The target is a bacterial DUF2493 domain-containing protein.

Target sequence: MRVFVCGGRGFTDRESLRSALDRIASGARIDVVIHGDAAGADRLAGEWARLSGIRELAFPADWERHGRAAGPIRNRRMLVEGEPDLVVAFPGGRGTANMMRQARAAGVPVLEPITASGETSGR

Starting antibody Fv, numbered sequentially along each chain: VH: QVQLVQSGAEVKKPGSSVKVSCKASGYTFTSYPISWVRQAPGQGLEYLGYIDTDLGYSNYNDKFKGRVTITADKSTSTAYMELSSLRSEDTAVYYCARQAILRDYNLFDVWGQGTMVTVSS VL: DVVMTQSPLSLPVTLGQPASISCRSSQSVQLSKNKTQLYWFQQRPGQSPRRLIYKVSNRSSGVPDRFSGSGSGTDFTLKISRVEAEDVGVYYCMQGAQLPYTFGQGTKLEIK

The predicted pose of the binder on its target:
């Protein structure tokens, strides 16, 4: 299973992210963790992958080349080139909302393991 | 009926450029990337790159990086491929093909009719 | 780049007989358990390529059921159970697992 992780650059809840990804990994083999190589959720997902012995695939945004469009372009590249089976979205802003919209439009399942109230959710 | 219709055949001199168009119809243009593939006479197929028709992002095969430019015009539902610094080995039929972003990740389900580009000295 | 190698490159077949085309990739084209990015295309004389098979074994719409794809790992096969006159052309495998996408050399199917 190819898992794409997104969330806010200000997301710092390492324990909630680890718990959510551990639950997903217990239900199915994760072959690669895909992320945007930003601060916050992306960085924590990368740390989790390395500690778990799971491959990473990073898609950094190119702000210099694409300006304001860099985030949405990076998110589209992750769908087209990364080919995720699942998007796991942690709390975030407009970039995370954009990723979830693109994933849903492409028919890729989106899991939000942490709600706005801070409670974890199932699949 | 989903269609990709390409511009007509071109004859070019070495060192010049060619720009081939690919007009889409019968579907939402911005929902499907467009790829370009070429075929030299009597030879196989070679991938050039793609464009995301919504966001305008292009990705190129490194073999052609620096000589190929792929663009799209949303208002006319048309993709373009421009190849510069033409050489005789660039003589080929150039195809556009549609790829899906949809969950199935189906590549190249619809092809254009092809555009013959002849580079002769 | 992933190198795709087809055999045979020339395949003369008697009408009504089966045909089989092999495609081998230089590395795995499997992205995940159910995601193997192996495609087959048919190019009839003077025509554009047409997709026959996507993801190893799924027939594209309008493709007759005499065409079937199979394989795993790095070895894949296209089979035609009973060759018909309209099957004349060149057949290409392609990997879609990593950019740039790459094609096999092609197999020219002819009626002998």
């Amino acid at each position: 299973m190819r898992v794409f992780v997104c969330g806010g650059r200000g997301f710092t809840d390492r324990e909630s992210l680890r718990s959510a990804l551990d639950r997903i990994a217990s239900g199915a083999r994760i072959d690669v963790v895909i992320h945007g190589d930003a601060a916050g959720a992306d960085r924590l997902a990368g740390e989790w992958a390395r500690l778990s012995g799971i491959r990473e695939l990073a898609f950094p945004a190119d702000w210099e080349r694409h300006g304001r469009a860099a985030g949405p372009i990076r998110n589209r590249r992750m769908l087209v080139e990364g080919e995720p089976d699942l998007v796991v979205a942690f709390p975030g802003g407009r970039g995370t909302a954009n990723m979830m919209r693109q994933a849903r439009a492409a028919g890729v399942p989106v899991l939000e393991p942490i709600t706005a109230s801070g409670e974890t959710s199932g699949r | 009926q989903v269609q990709l219709v390409q511009s007509g055949a071109e004859v070019k001199k070495p060192g010049s450029s060619v720009k081939v168009s690919c007009k889409a119809s019968g579907y939402t243009f911005t929902s499907y990337p467009i790829s370009w593939v070429r075929q030299a006479p009597g030879q196989g197929l070679e991938y050039l790159g793609y464009i995301d028709t919504d966001l305008g992002y292009s990705n190129y095969n490194d073999k052609f990086k620096g000589r190929v430019t792929i663009t799209a015009d949303k208002s006319t539902s048309t993709a373009y491929m421009e190849l510069s610094s033409l050489r005789s080995e660039d003589t080929a039929v150039y195809y556009c093909a549609r790829q899906a972003i949809l969950r199935d990740y189906n590549l190249f389900d619809v092809w254009g009719q092809g555009t013959m580009v002849t580079v002769s000295s | 780049d992933v190198v795709m190698t087809q055999s045979p490159l020339s395949l003369p077949v008697t009408l009504g007989q089966p045909a089989s085309i092999s495609c081998r990739s230089s590395q795995s084209v499997q992205l995940s358990k159910n995601k193997t990015q192996l495609y087959w295309f048919q190019q009839r004389p003077g025509q554009s390529p047409r997709r026959l098979i996507y993801k190893v074994s799924n027939r594209s719409s309008g493709v007759p059921d005499r065409f079937s794809g199979s394989g795993s790992g790095t070895d894949f096969t296209l089979k035609i159970s009973r060759v018909e006159a309209e099957d004349v052309g060149v057949y290409y495998c392609m990997q879609g697992a990593q950019l740039p996408y790459t094609f096999g050399q092609g197999t020219k199917l002819e009626i002998k």

Every structure and binding verdict here comes from computation, not measurement.

## Candidate 1

How does a candidate with leucine in place of both VH Pro33 and VL Gln37 compare with the starting sequence in predicted affinity?

Prediction: It outperforms the start and becomes the parent sequence. VH Pro33 has no steady target contact, whereas leucine rests against target Val80. VL Leu37 gives up glutamine's hydrogen bond to target Glu83. Nearby, VH Ile101 gains contact with target Leu79 and Ala106. Added hydrophobic packing may outweigh the polar losses, though neither swap is tested alone.

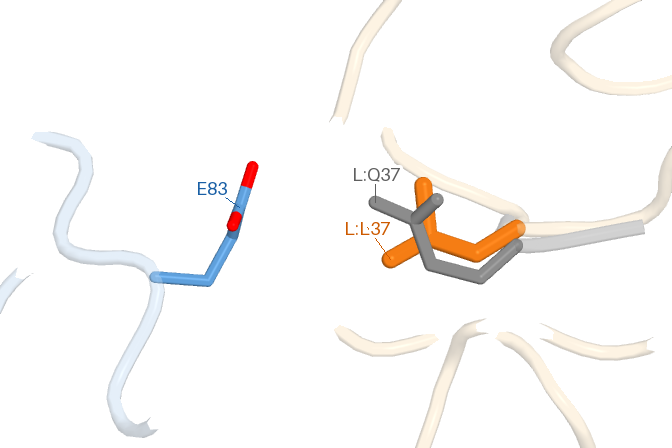
Leucine (orange) in place of VL Gln37 (gray), with target Glu83 (blue). Each close-up shows one of several predicted models, with close polar atoms joined by dashes; a bond that most other predictions lack is treated as absent in the text.

## Candidate 2

Is lysine in place of VH Tyr57, with tyrosine in place of VH Ile101, predicted to improve on the parent sequence?

Prediction: No, it is a large step backward, with no reliable placement on the target. In the parent, VH Tyr57 lies against target His66, Ile73 and Arg77, hydrogen-bonding to the last, while VH Ile101 meets target Arg76, Leu79 and Ala106. Lysine may be repelled by the arginines, and tyrosine may crowd the isoleucine's site.

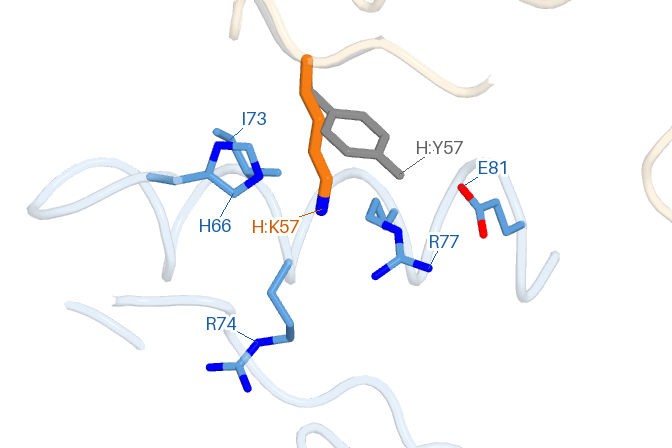
Lysine in place of VH Tyr57, overlaid on the parent's pose, with target His66, Ile73 and Arg77.

## Candidate 3

Does proline in place of VH Thr53, with arginine in place of VH Asp104, damage modelled binding?

Prediction: It doesn't; binding improves, and both swaps carry forward. Aspartate puts a negative charge beside target Glu83. Arginine instead forms a salt bridge with that glutamate and hydrogen-bonds to the backbone of target Pro84. Relief of repulsion is a plausible reason, although proline, with no steady contact, could help indirectly.

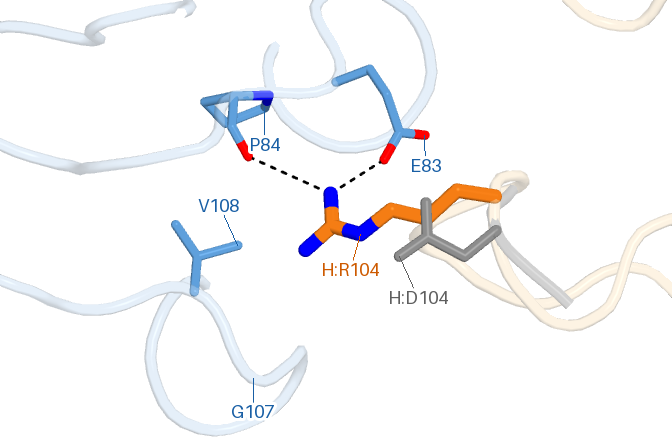
Arginine in place of VH Asp104, with target Glu83 and Pro84.

## Candidate 4

How does arginine in place of VL Lys33 compare with the parent sequence in expected affinity?

Prediction: It matches the parent closely, and lysine stays. Neither side chain makes lasting contact with the target, which probably explains why exchanging these positive residues matters little.

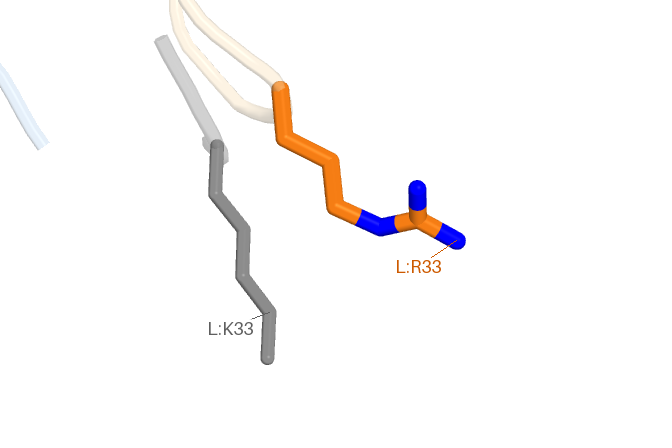
Arginine in place of VL Lys33, with no target residue near enough to draw.

## Candidate 5

Is serine in place of VH Arg104 predicted to be an improvement?

Prediction: Yes, and this candidate becomes the parent sequence. The salt bridge to target Glu83 goes, but serine hydrogen-bonds to that residue through both backbone and side chain. VH Tyr105 gains a hydrogen bond to the backbone of target Gly107, while VH Tyr50 loses one to target Glu81. A small polar residue may let the loop settle more comfortably.

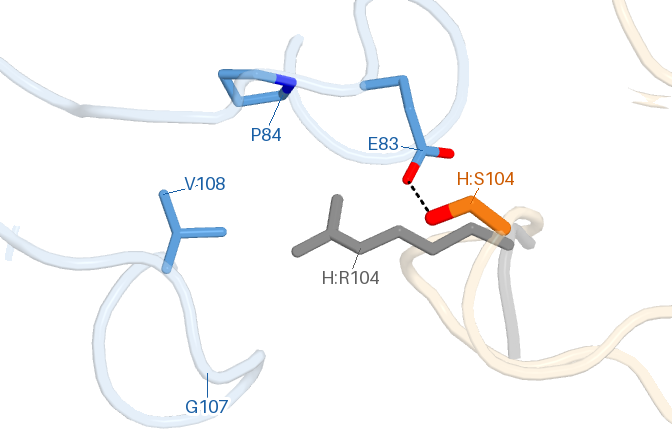
Serine in place of VH Arg104, with target Glu83, Pro84 and Gly107.

## Candidate 6

Does histidine in place of VH Asp52, with arginine in place of VH Ser104, harm predicted binding?

Prediction: It does; binding suffers badly, and no trustworthy complex emerges. Histidine removes the negative charge that pairs VH Asp52 with target Arg76. Candidate 3 differs from this one only in keeping that aspartate and does form a defined interface, which points to the lost salt bridge.

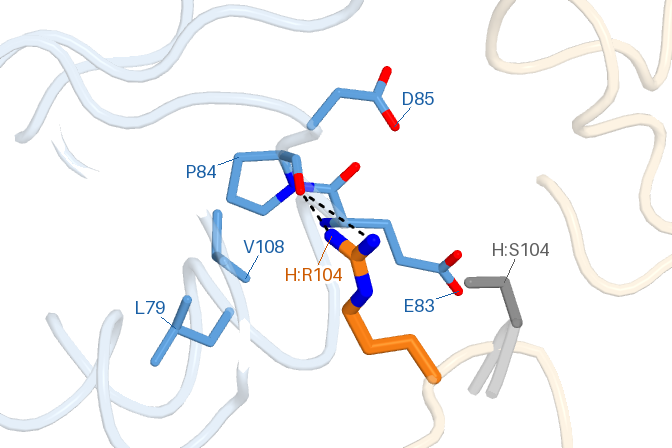
Arginine in place of VH Ser104, with target Leu79, Glu83 and Asp85.

## Candidate 7

How does valine in place of VH Tyr57, with aspartate in place of VH Leu102, compare with the parent sequence in computed affinity?

Prediction: It falls far short, and its position on the target is uncertain. Valine lacks the tyrosine's reach and its hydrogen bond to target Arg77. The parent's VH Leu102 nestles among target Leu79, Glu83, Ala106 and Val108, so aspartate would face a mostly nonpolar patch and a like charge. Either swap could be responsible.

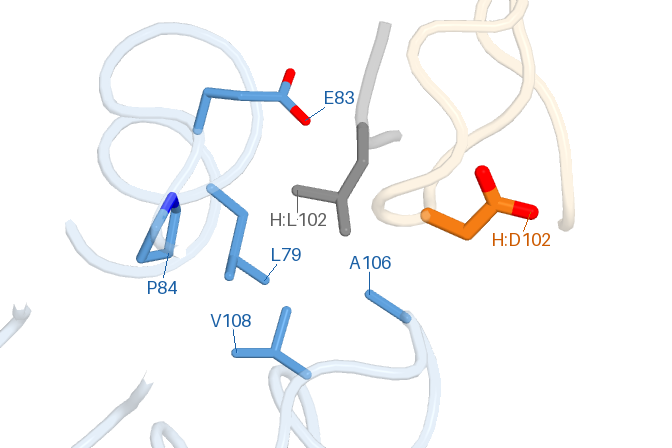
Aspartate in place of VH Leu102, overlaid on the parent's pose, with target Leu79, Glu83, Ala106 and Val108.

## Candidate 8

Is leucine in place of VH Tyr50, with tryptophan in place of VH Leu55, expected to improve on the parent sequence?

Prediction: No, it is a major step backward. VH Leu50 loses the tyrosine's contact with target Val80. Tryptophan still touches target Pro72 and Arg76 but trades Ile73 for Gln102. VH Tyr57 also shifts from target His66 and Ile73 toward Val80 and Glu81, losing its hydrogen bond to Arg77. Together, the size changes seem to disturb the loop's seating.

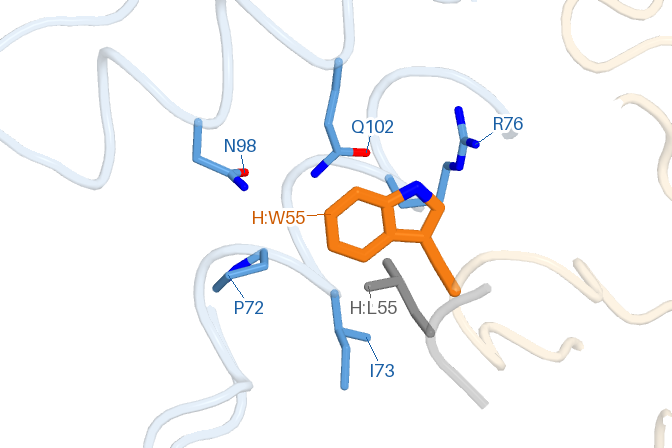
Tryptophan in place of VH Leu55, with target Pro72, Ile73, Arg76 and Gln102.

## Candidate 9

Does phenylalanine in place of VH Leu55, with arginine in place of VH Ser104, damage computed binding?

Prediction: It does; binding suffers greatly. Phenylalanine keeps leucine's contacts with target Pro72, Ile73 and Arg76, yet VH Asp54 loses its salt bridge to that arginine and VH Asp52 no longer packs against it. VH Arg104 forfeits serine's hydrogen bonds and finds no steady partner. The ring may crowd its neighbours, adding to the cost of losing serine.

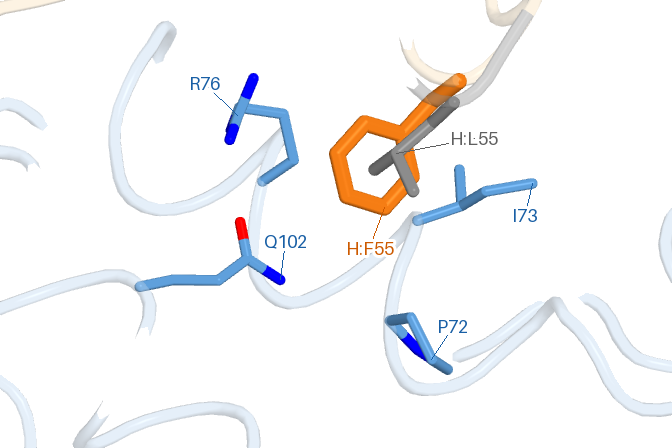
Phenylalanine in place of VH Leu55, with target Pro72, Ile73 and Arg76.

## Candidate 10

How does aspartate in place of VH Ser104, with glycine in place of VL Asn34, compare with the parent sequence in predicted affinity?

Prediction: It falls far below the parent. Serine's hydrogen bonds to target Glu83 give way to a like charge beside it, and VL Lys35 loses its salt bridge to the same glutamate. VL position 34 has no steady contact either way. Repulsion would agree with candidate 3, though glycine may also loosen its loop.

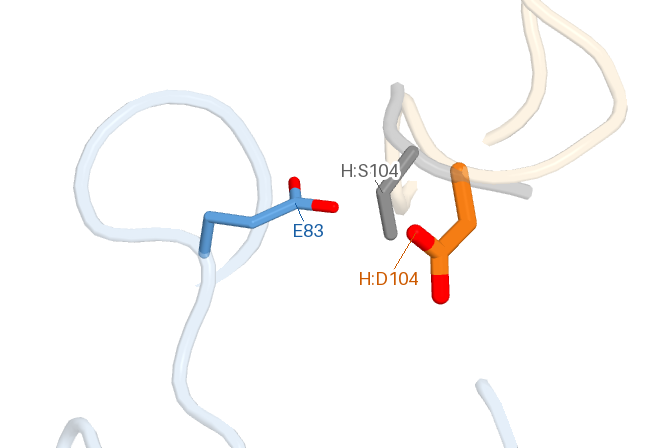
Aspartate in place of VH Ser104, with target Glu83.

## Candidate 11

Is proline in place of VH Leu102, with arginine in place of VH Ser104, predicted to be an improvement?

Prediction: No, it is a large setback. Proline keeps contact with target Ala106 but loses Leu79, Glu83 and Val108. Arginine exchanges serine's hydrogen bonds for a salt bridge to target Glu83, an unfavorable trade judging by candidate 5. Thinner hydrophobic packing probably deepens the loss.

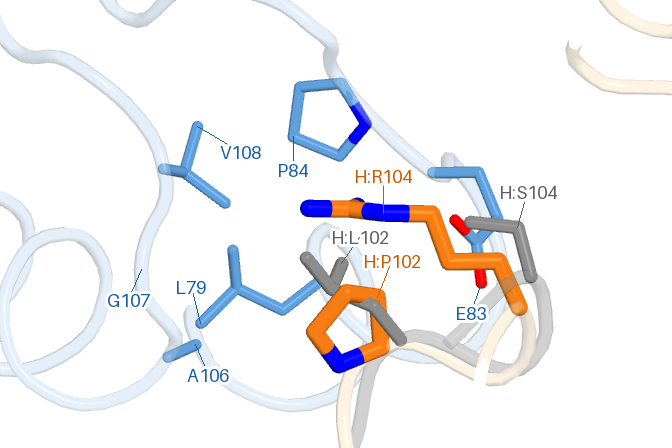
Proline in place of VH Leu102 and arginine in place of VH Ser104, with target Leu79, Glu83, Ala106 and Val108.

## Candidate 12

Does aspartate in place of VH Leu55, with leucine in place of VH Arg103, weaken modelled binding?

Prediction: It does, severely, leaving no dependable bound arrangement. The parent's VH Arg103 hydrogen-bonds to the backbone of target Val80 and Glu81 and forms a salt bridge with Glu83, none of which a leucine side chain can do. Aspartate also seems ill suited to nonpolar target Pro72 and Ile73, where VH Leu55 rests. The two effects cannot be separated.

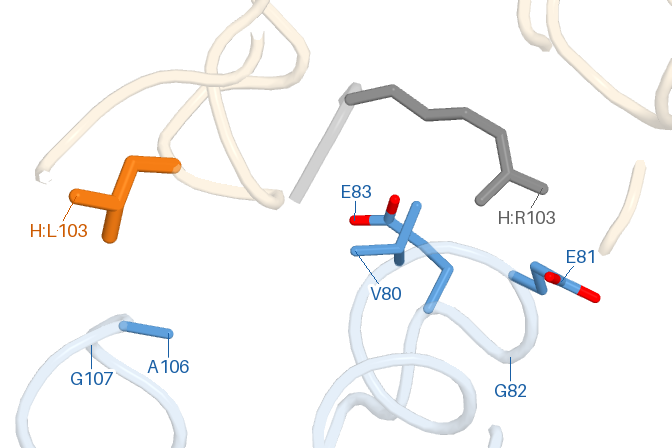
Leucine in place of VH Arg103, overlaid on the parent's pose, with target Val80, Glu81 and Glu83.

## Candidate 13

How does leucine in place of VH Ile101, with proline in place of VL Leu31, compare with the parent sequence in expected affinity?

Prediction: It falls far short. VH Leu101 still meets target Arg76 but misses Leu79 and Ala106, suggesting that side-chain branching matters here. VL Pro31 retains a backbone hydrogen bond to target Arg2 but loses leucine's packing against Arg2 and Glu83. Both losses may contribute.

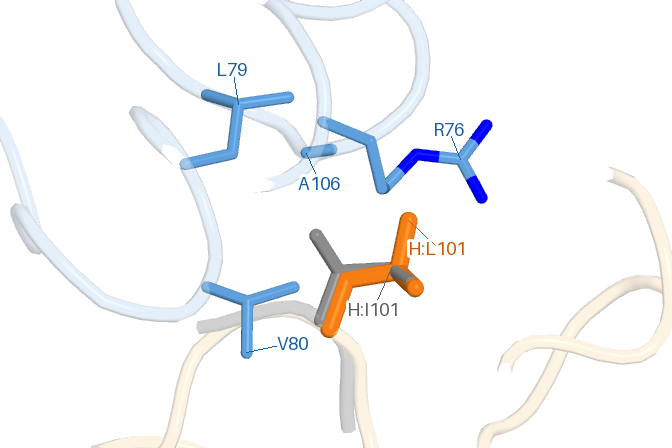
Leucine in place of VH Ile101, with target Arg76, Leu79 and Ala106.

## Candidate 14

Is glutamine in place of VH Asp54, with lysine in place of VH Tyr57, predicted to improve on the parent sequence?

Prediction: No, it is far worse, and the antibody cannot be placed with confidence. Glutamine cannot reproduce aspartate's salt bridge to target Arg76, while lysine removes the ring lying along target His66, Ile73 and Arg77. Both make the loop more positive, which probably suits this arginine-bearing helix poorly.

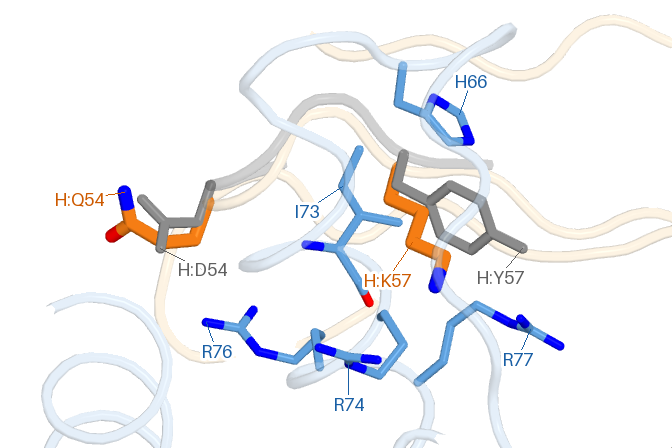
Glutamine in place of VH Asp54 and lysine in place of VH Tyr57, overlaid on the parent's pose, with target His66, Ile73, Arg76 and Arg77.

## What the predictions favor

Candidate 5 is the best overall, with a confidently modelled interface and predicted binding far better than the start's. It carries VH Leu33, Pro53 and Ser104, plus VL Leu37.

Final sequence: VH: QVQLVQSGAEVKKPGSSVKVSCKASGYTFTSYLISWVRQAPGQGLEYLGYIDPDLGYSNYNDKFKGRVTITADKSTSTAYMELSSLRSEDTAVYYCARQAILRSYNLFDVWGQGTMVTVSS VL: DVVMTQSPLSLPVTLGQPASISCRSSQSVQLSKNKTLLYWFQQRPGQSPRRLIYKVSNRSSGVPDRFSGSGSGTDFTLKISRVEAEDVGVYYCMQGAQLPYTFGQGTKLEIK

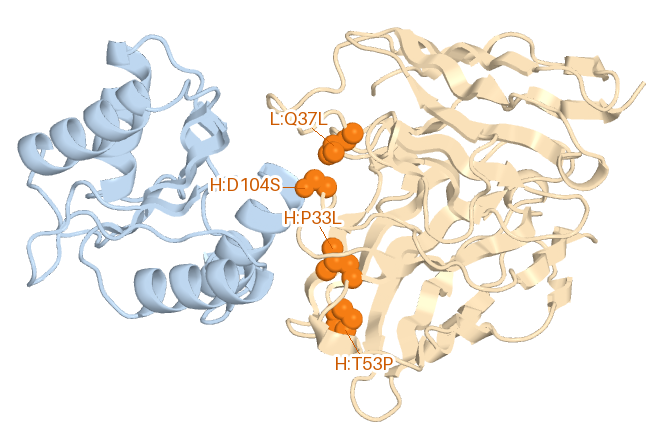
The final complex, with the target pale blue, the binder pale orange and side chains that differ from the start as orange spheres.

Along the target's helix, the predictions favor acidic VH Asp52 and Asp54 facing target Arg76, aromatic VH Tyr57 beside target Arg77, and medium-sized, nonpolar VH Leu55 against target Pro72 and Ile73. They also favor close hydrophobic packing, with VH Leu33 and Tyr50 covering target Val80, and VH Ile101 and Leu102 covering target Leu79 and Ala106.

Around target Glu83, they favor positive partners at VH Arg103 and VL Lys35, packing from VL Leu31, and a small hydrogen-bonding serine at VH position 104, the only gain traced to a single swap.

The warnings rest on paired swaps and are less certain individually. The predictions disfavor aspartate at VH positions 55, 102 and 104, bulky rings at VH position 55, proline in place of VH Leu102 or VL Leu31, and the loss of VH Tyr57, VH Arg103 or either aspartate facing target Arg76.